# Designing a minibinder for a cupin domain protein

The target is a cupin domain-containing protein from Hyphomicrobiales.

Target sequence: MAWQVCARSKSGEEGSTMSDGSKKVAGVLKAADVTTFKGDPNIYTGQVLANRLGYAEHPEGLTLHLVTFFDGACTNWHIHPAGQILHVTTGVGQFQREGEEVVTLLPGDTVTIEPNVRHWHGAAKGQLFAHLAINGDKAPQWFEQVDRS

Starting binder: MSEAERLRRIAEEADRELERLALRFKRGEARPGDAERLMEAARNSDRGRYYRIDEEDSEIAFWVTAKVSGGLELFLFFDEDLELLKAYLAFYSR

Co-folded model of the target and the binder:
């Protein structure tokens, strides 16, 4: 939920200062200052954690998140009106466009999802899956839970 | 020694400590004070991260990631009392 509309919440100079002598620099989010929020259980199955990493206003607004799916957690079917890019960092994921076969995703893989294409993604059963997500600044639309049987 | 060299040395020491402590938790061999040491190691390491949960009343208060030998990454989850709640192991390198 939060990352799909984060353009309004993170366009400024928000962050925390490290006590060890690090200094804030405008536009720089230090790794130590990154916080975590939980995925909305109305749009995910299982446990999902997300880290808001950035927002760029040019020209249509872009968000960057790290999203981690635990123990087979996954999204509902959904669309991104402005499209989405996923880049896998860790674990074993699954991705499916409606009407197509499920694809296994591994570290280093990148998925480009066209605007308004129904899809889902998440961790393979019993696995952890983490990916970067680049979203355009238009709220996604969420549909039904995925039948993983 | 330049500042870059000093920081690199600190990170190398932290990387070793991070792996050692993360594996101790995974094996169920953690000792008193190990969670604090793990989090400090993650803060200084190039191979780990520590995160806080930014929500009240969350059962999980902190979590740590640690890249270890073999292209594997440990994910360790702690409550407010620094007790381990969950651990996961996953590949980050293929």
């Amino acid at each position: 939920m939060a990352w799909q509309v984060c353009a309004r919440s993170k366009s400024g100079e928000e962050g925390s200062t490290m006590s060890d002598g690090s200094k804030k620099v405008a536009g720089v989010l230090k790794a130590a200052d990154v916080t975590t929020f939980k995925g909305d259980p109305n749009i995910y199955t299982g446990q999902v954690l997300a880290n808001r990493l950035g927002y760029a206003e040019h020209p249509e607004g872009l968000t960057l998140h790290l999203v981690t799916f635990f123990d087979g957690a996954c999204t509902n079917w959904h669309i991104h009106p402005a499209g989405q890019i996923l880049h896998v960092t860790t674990g074993v994921g699954q991705f499916q466009r409606e009407g197509e076969e499920v694809v296994t995703l591994l570290p280093g893989d990148t998925v480009t999802i066209e605007p308004n294409v129904r899809h889902w993604h998440g961790a393979a059963k019993g696995q952890l899956f983490a990916h970067l997500a680049i979203n355009g600044d238009k709220a996604p639309q969420w549909f039904e839970q995925v039948d993983r049987s | 020694m330049s500042e870059a060299e000093r920081l690199r040395r600190i990170a190398e020491e932290a990387d070793r400590e991070l792996e050692r402590l993360a594996l101790r938790f995974k094996r169920g061999e953690a000792r008193p004070g190990d969670a604090e040491r793990l989090m400090e190691a993650a803060r200084n390491s190039d191979r780990g991260r520590y995160y806080r949960i930014d929500e009240e009343d969350s059962e999980i208060a902190f979590w740590v990631t640690a890249k270890v030998s073999g292209g594997l990454e440990l994910f360790l989850f702690f409550d407010e009392d620094l007790e381990l709640l969950k651990a996961y192991l996953a590949f980050y390198s293929r």

Every structure and binding outcome here, however plausible, is a computed prediction rather than a measurement.

1. What do R52I, F75L, Y88I and R94F do together? The binder's R52 makes a backbone hydrogen bond with target T36, F75 rests on target T90 and L128, Y88 on F70 and L128, and R94 on L106. The candidate ranks far worse than the start, with no reliable placement on the target. Removing aromatic rings from a hydrophobic patch may be costly, but no substitution is isolated.

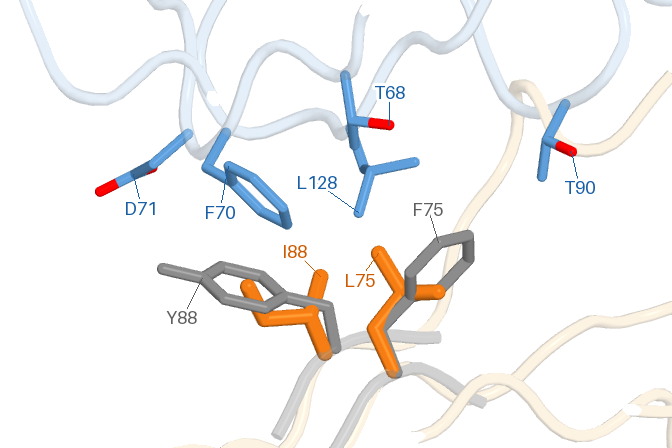
F75L and Y88I, overlaid on the earlier pose near target F70, T90 and L128, with old side chains gray, new ones orange and target residues blue. The close-ups each come from a single predicted structure, whose polar contacts are dashed; only those that persist from model to model count as bonds in the text.

2. How does the starting design respond to E59S and R94Y? Binder E59 grazes target K38, and R94 lies against L106. The pair ranks far worse. The binder shifts, its S93 meeting target T89 and P107, while S59 has no steady partner and Y94 only brushes T89. Lost charge attraction to K38 or the lost L106 contact could be responsible.

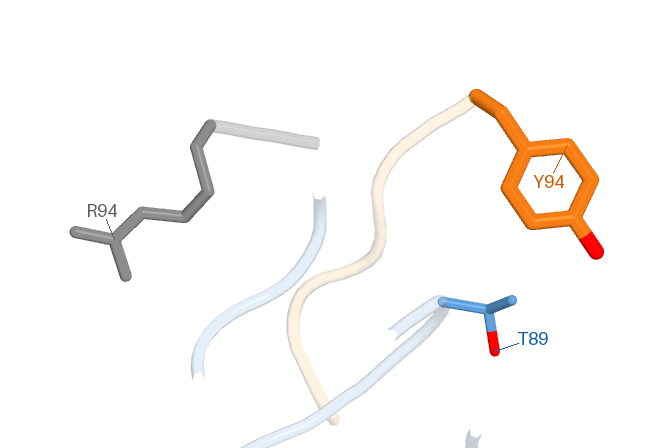
R94Y near target T89, with the old binder overlaid on the new pose.

3. What happens with D54E? This binder loop aspartate bonds to target T36 through its backbone. The candidate ranks better and becomes the best design so far. Glutamate keeps that bond, nestles against target T35 and T36, hydrogen-bonds to T35 and forms a salt bridge with the target's R52. Its extra methylene probably brings the same charge within reach of new partners.

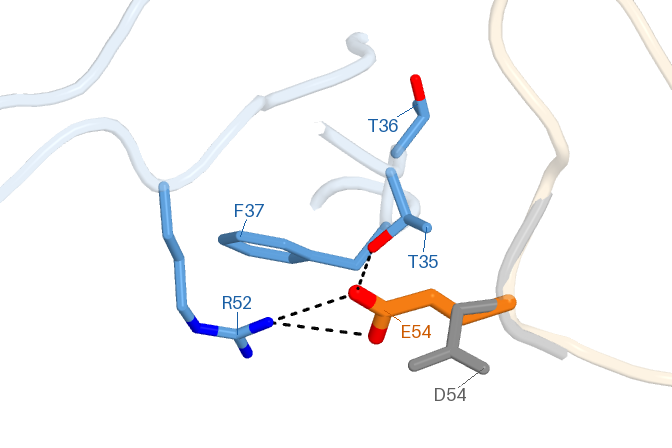
D54E among target T35, T36, F37 and R52, with the old binder overlaid on the new pose.

4. What about R52N with I53L? Binder R52 pairs with the backbone of target T36, and I53 touches T36, K38 and L49. The ranking is about the same, so neither is kept. N52 preserves the bond, which needs no particular side chain, and L53 gives up only L49, apparently at little cost.

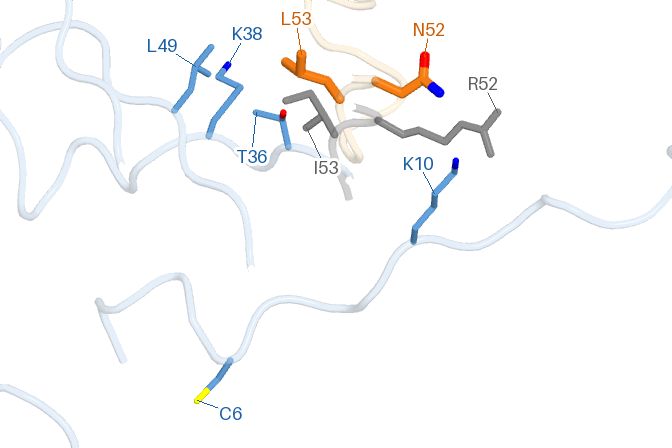
I53L and R52N near target T36, K38 and L49.

5. Where do E40L, I53Y, E54I and E55I lead? Binder E40 has no steady target contact, I53 touches target T36, K38 and L49, E54 engages T35, T36 and R52, and E55 lies along F37 and K38, bonding to the K38 backbone. This candidate ranks far worse. In a shifted pose, Y53 keeps its partners, but I54 retains only T35 and I55 loses touch. Stripping the loop of its polar bonds is the likely cause.

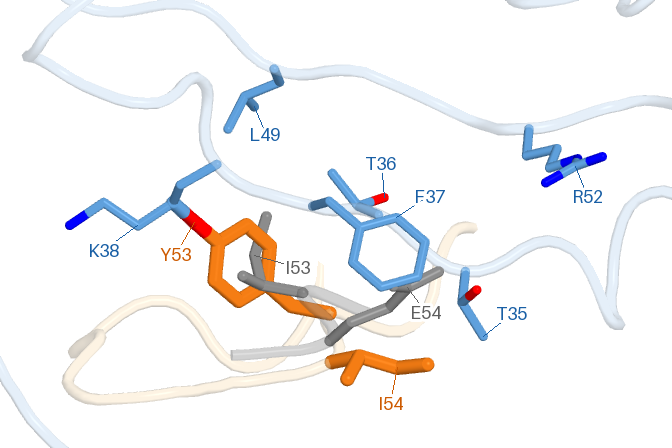
E54I and I53Y near target T35, T36, K38 and R52.

6. How do A35V, Y50P, I53V and F91K fare? Binder A35 has no steady contact, Y50 skims target V34, I53 meets T36, K38 and L49, and F91 bonds backbone to backbone with G91. The ranking barely moves, and the set is dropped. V53 touches only T36, while K91 keeps the backbone bond. Binder I60 gains target F70 as A90 leaves L128, so gains and losses may cancel.

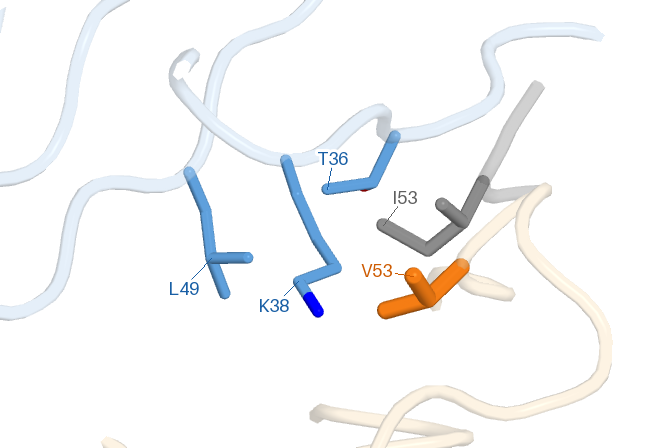
I53V near target T36, K38 and L49.

7. And I53V paired with Y92S? Binder I53 again starts against target T36, K38 and L49, while Y92 leans on T90. The pair ranks better, giving a new best design so far. V53 keeps only T36, and S92 hydrogen-bonds to the backbone of target T89. The binder shifts, bringing I60 onto target L49 and F70 and S58 onto K38, although E73 loses T90 and W63 loses L49. Smaller side chains may permit this reseating, but neither earns the credit alone.

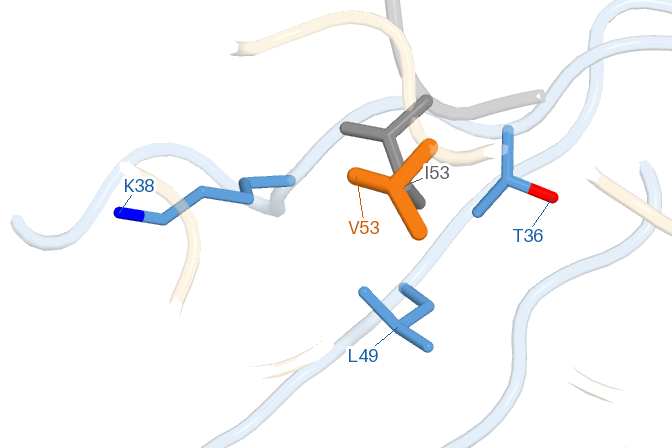
I53V beside target T36, K38 and L49.

8. What is the effect of K26L and E55D? Binder K26 sits in a helix without steady target contact, and E55 touches target F37 and K38. The candidate ranks about level and is set aside. Despite a shift in pose, D55 preserves those contacts and the bond to the K38 backbone, suggesting that a shorter acid suffices.

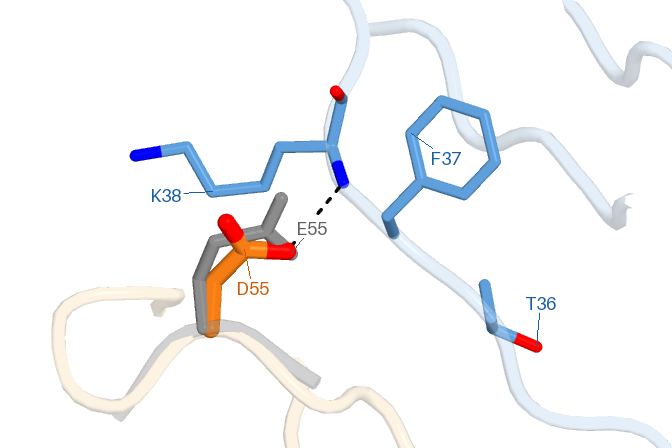
E55D near target T36, F37 and K38, with the old binder overlaid on the new pose.

9. What comes of R52G with R94D? Binder R52 bonds to the backbone of target T36, and R94 now rests on T89. The result ranks far worse. G52 still bonds to T36, but D94 has no steady partner, and the shifted binder loses both E54's salt bridge to target R52 and S92's bond to T89. Glycine may loosen the strand, or the charge reversal may unsettle the tail.

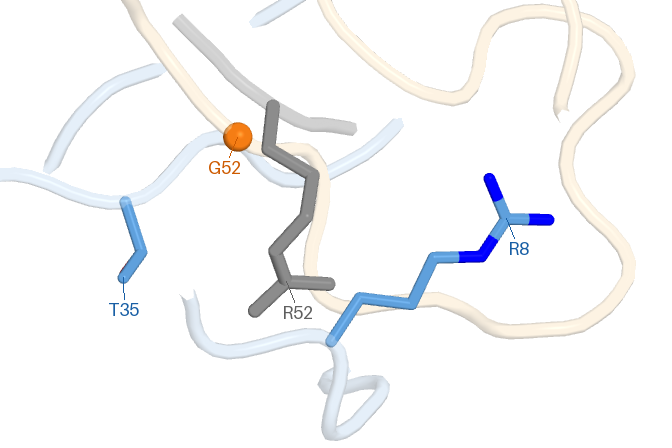
R52G near target R8 and T35.

10. What follows from D57Q, F77M, K86L and S93T? Binder D57 grazes target K38, F77 covers L49 and F70, K86 bonds to Q47 and touches F70, and S93 pairs with the T89 backbone beside P107. The candidate ranks far worse, and its placement is uncertain. Leucine cannot supply lysine's side-chain hydrogen bond, but the cause remains unresolved.

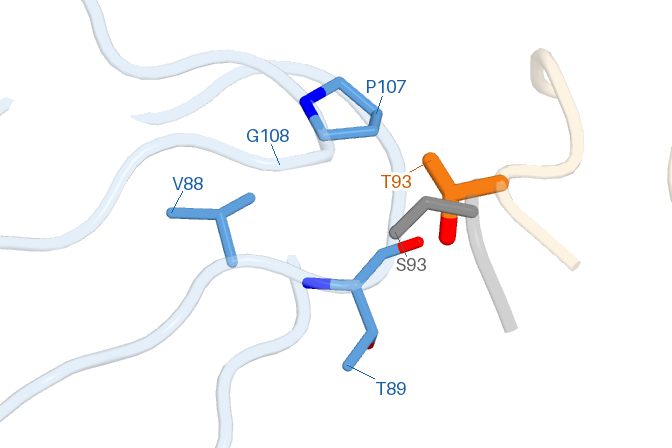
S93T, overlaid on the earlier pose near target T89 and P107.

11. How do F77Y and S92M compare? Binder F77 sits on target L49 and F70, while S92 bonds to the T89 backbone. Together they rank worse. Y77 adds target L128 and M92 rests on T90, but binder E54 loses its T35 hydrogen bond and its salt bridge. Those losses plausibly outweigh the added packing.

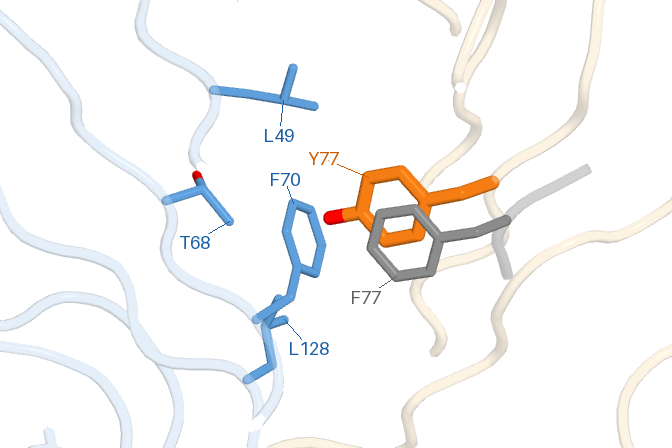
F77Y near target L49, T68, F70 and L128.

12. What if S92Y accompanies S93A? Both binder serines bond to the backbone of target T89, and S93 also touches P107. This candidate ranks worse. The pose shifts, leaving Y92 just brushing target T89, T90 and P107, and A93 without steady contact. Although binder E73 regains its bond to T90, the tail's release from T89 may cost more.

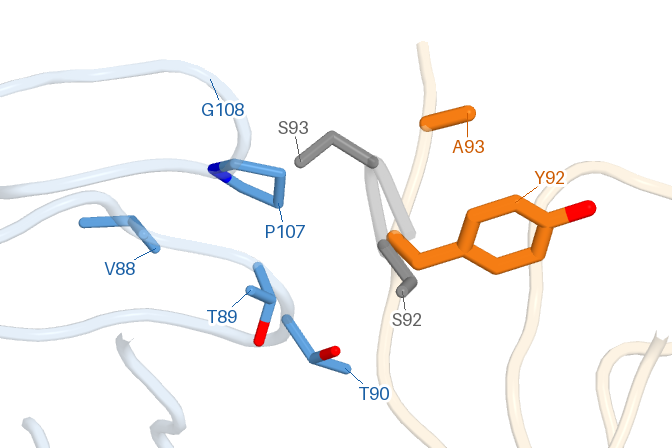
S92Y and S93A near target T89, T90 and P107.

13. What do Y51R and Y88H change? Binder Y51 touches target V34, and Y88 spans F70, Q127 and L128. The ranking is worse. R51 adds target N51, but H88 loses Q127, binder R49 leaves A31, and I60 leaves L49 and F70. A smaller, more polar ring may suit the hydrophobic patch less, though the arginine could also matter.

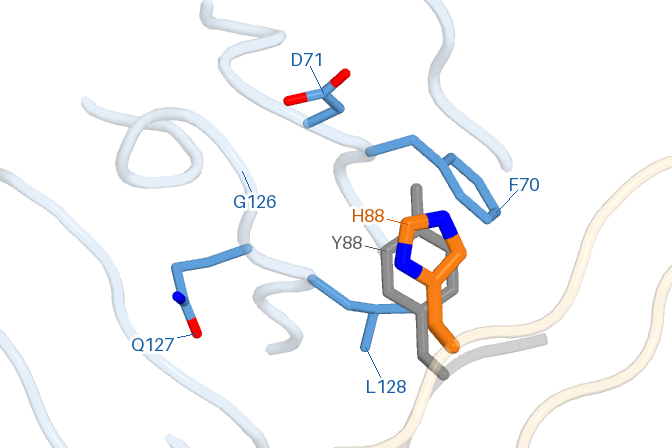
Y88H near target F70, Q127 and L128.

14. What about Y51Q, E54D, E55I and Y88N together? Binder Y51 meets target V34, E54 engages T35, T36 and R52, E55 holds F37 and K38, and Y88 covers F70, Q127 and L128. They rank far worse, with no dependable pose. Reversing the helpful D54E probably contributes, and the lost rings and the lost acid at 55 may add to it.

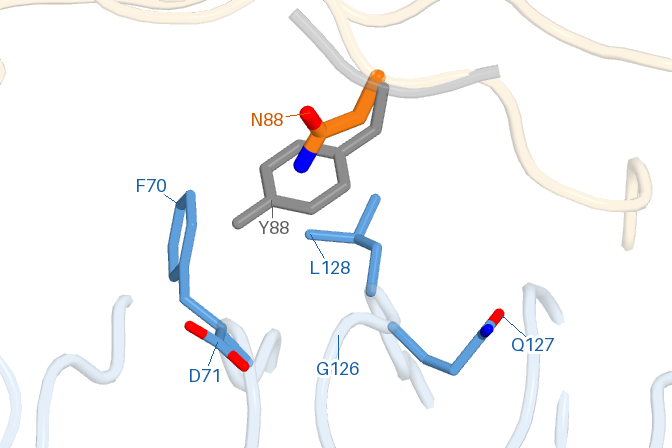
Y88N, overlaid on the earlier pose near target F70, Q127 and L128.

15. What does E55D do alone? Binder E55 lies against target F37 and K38 and bonds to the K38 backbone. The ranking is essentially unchanged, so glutamate stays. Aspartate reproduces these contacts, indicating that length matters less here than at position 54.

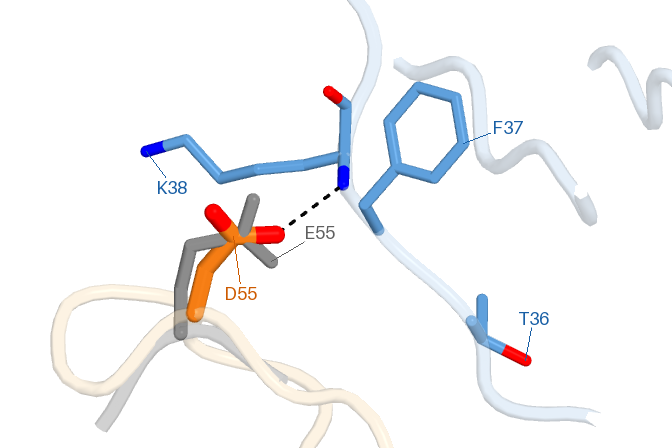
E55D beside target T36, F37 and K38.

16. How do R49V, Y50F, F77L and S92Y play out? Binder R49 touches target A31, Y50 has no steady partner, F77 covers L49 and F70, and S92 bonds to T89. The candidate ranks better and becomes the best design so far. V49 merely grazes A31, F50 stays out of contact, L77 keeps F70 and Y92 settles on T90. As the pose shifts, binder W63 reaches target L49, Y51 reaches N51 and I60 moves to Q47, which loses its bond to K86. Repacking may explain the gain. Since S92Y also appeared in a worse candidate, its value probably depends on context.

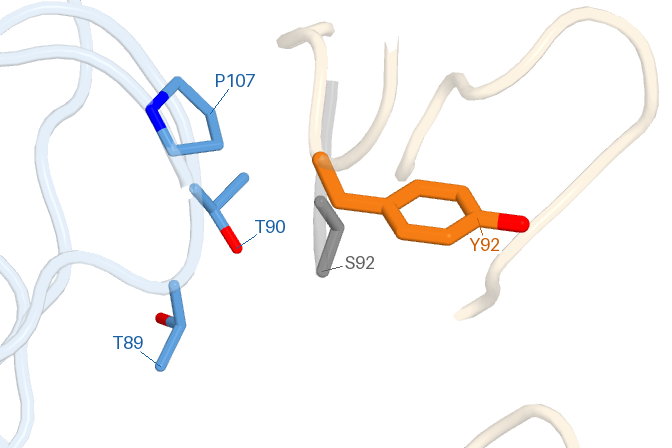
S92Y near target T89, T90 and P107.

17. What happens with F50Y, E55V, S58G and A90L? Binder F50 has no steady contact, E55 engages target F37 and K38, S58 touches K38, and A90 sits against L128. The set ranks far worse and cannot be placed with confidence. Valine removes an acid beside K38, glycine may loosen the loop, and leucine may crowd L128, but these effects cannot be separated.

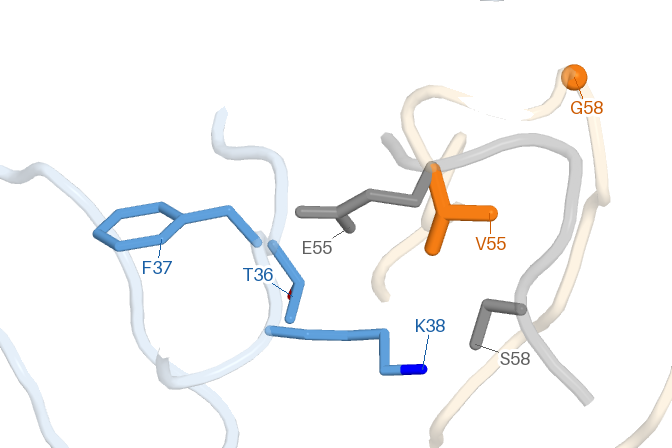
E55V and S58G, overlaid on the earlier pose near target T36, F37 and K38.

The best design overall is candidate 16, which ranks far better than the start and has a confidently predicted interface. It carries R49V, Y50F, I53V, D54E and F77L, with position 92 back at tyrosine.

Final binder: MSEAERLRRIAEEADRELERLALRFKRGEARPGDAERLMEAARNSDRGVFYRVEEEDSEIAFWVTAKVSGGLELFLLFDEDLELLKAYLAFYSR

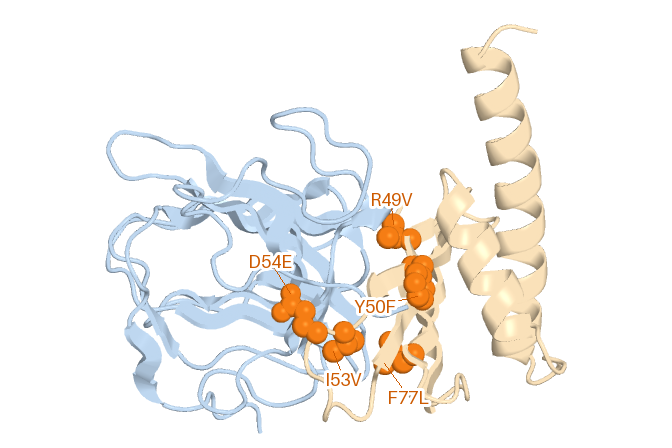
The final complex, with the target pale blue, the binder pale orange and side chains that differ from the start as orange spheres.

What does this target want? The predictions favor backbone pairing at both sides of the site: binder positions 52 and 54 with target T36, and 91 with target G91. The clearest side-chain preference is glutamate at 54, long enough to reach target T35 and R52. Either acid serves at 55, beside target K38, while valine suffices at 53.

Between these anchors, the favored design covers target L49, T68, F70 and L128 with aromatic W63, F75 and Y88, supported by leucine at 77 and a small alanine at 90. Binder Y51 lies on target V34 and N51, while E73 and Y92 engage T90.

The predictions argue against hydrophobic replacements for the loop acids, and against giving up Y88, S93 or R94. Every such candidate ranks worse or far worse, although each carries other substitutions too, so these cautions are less certain than the preference for E54.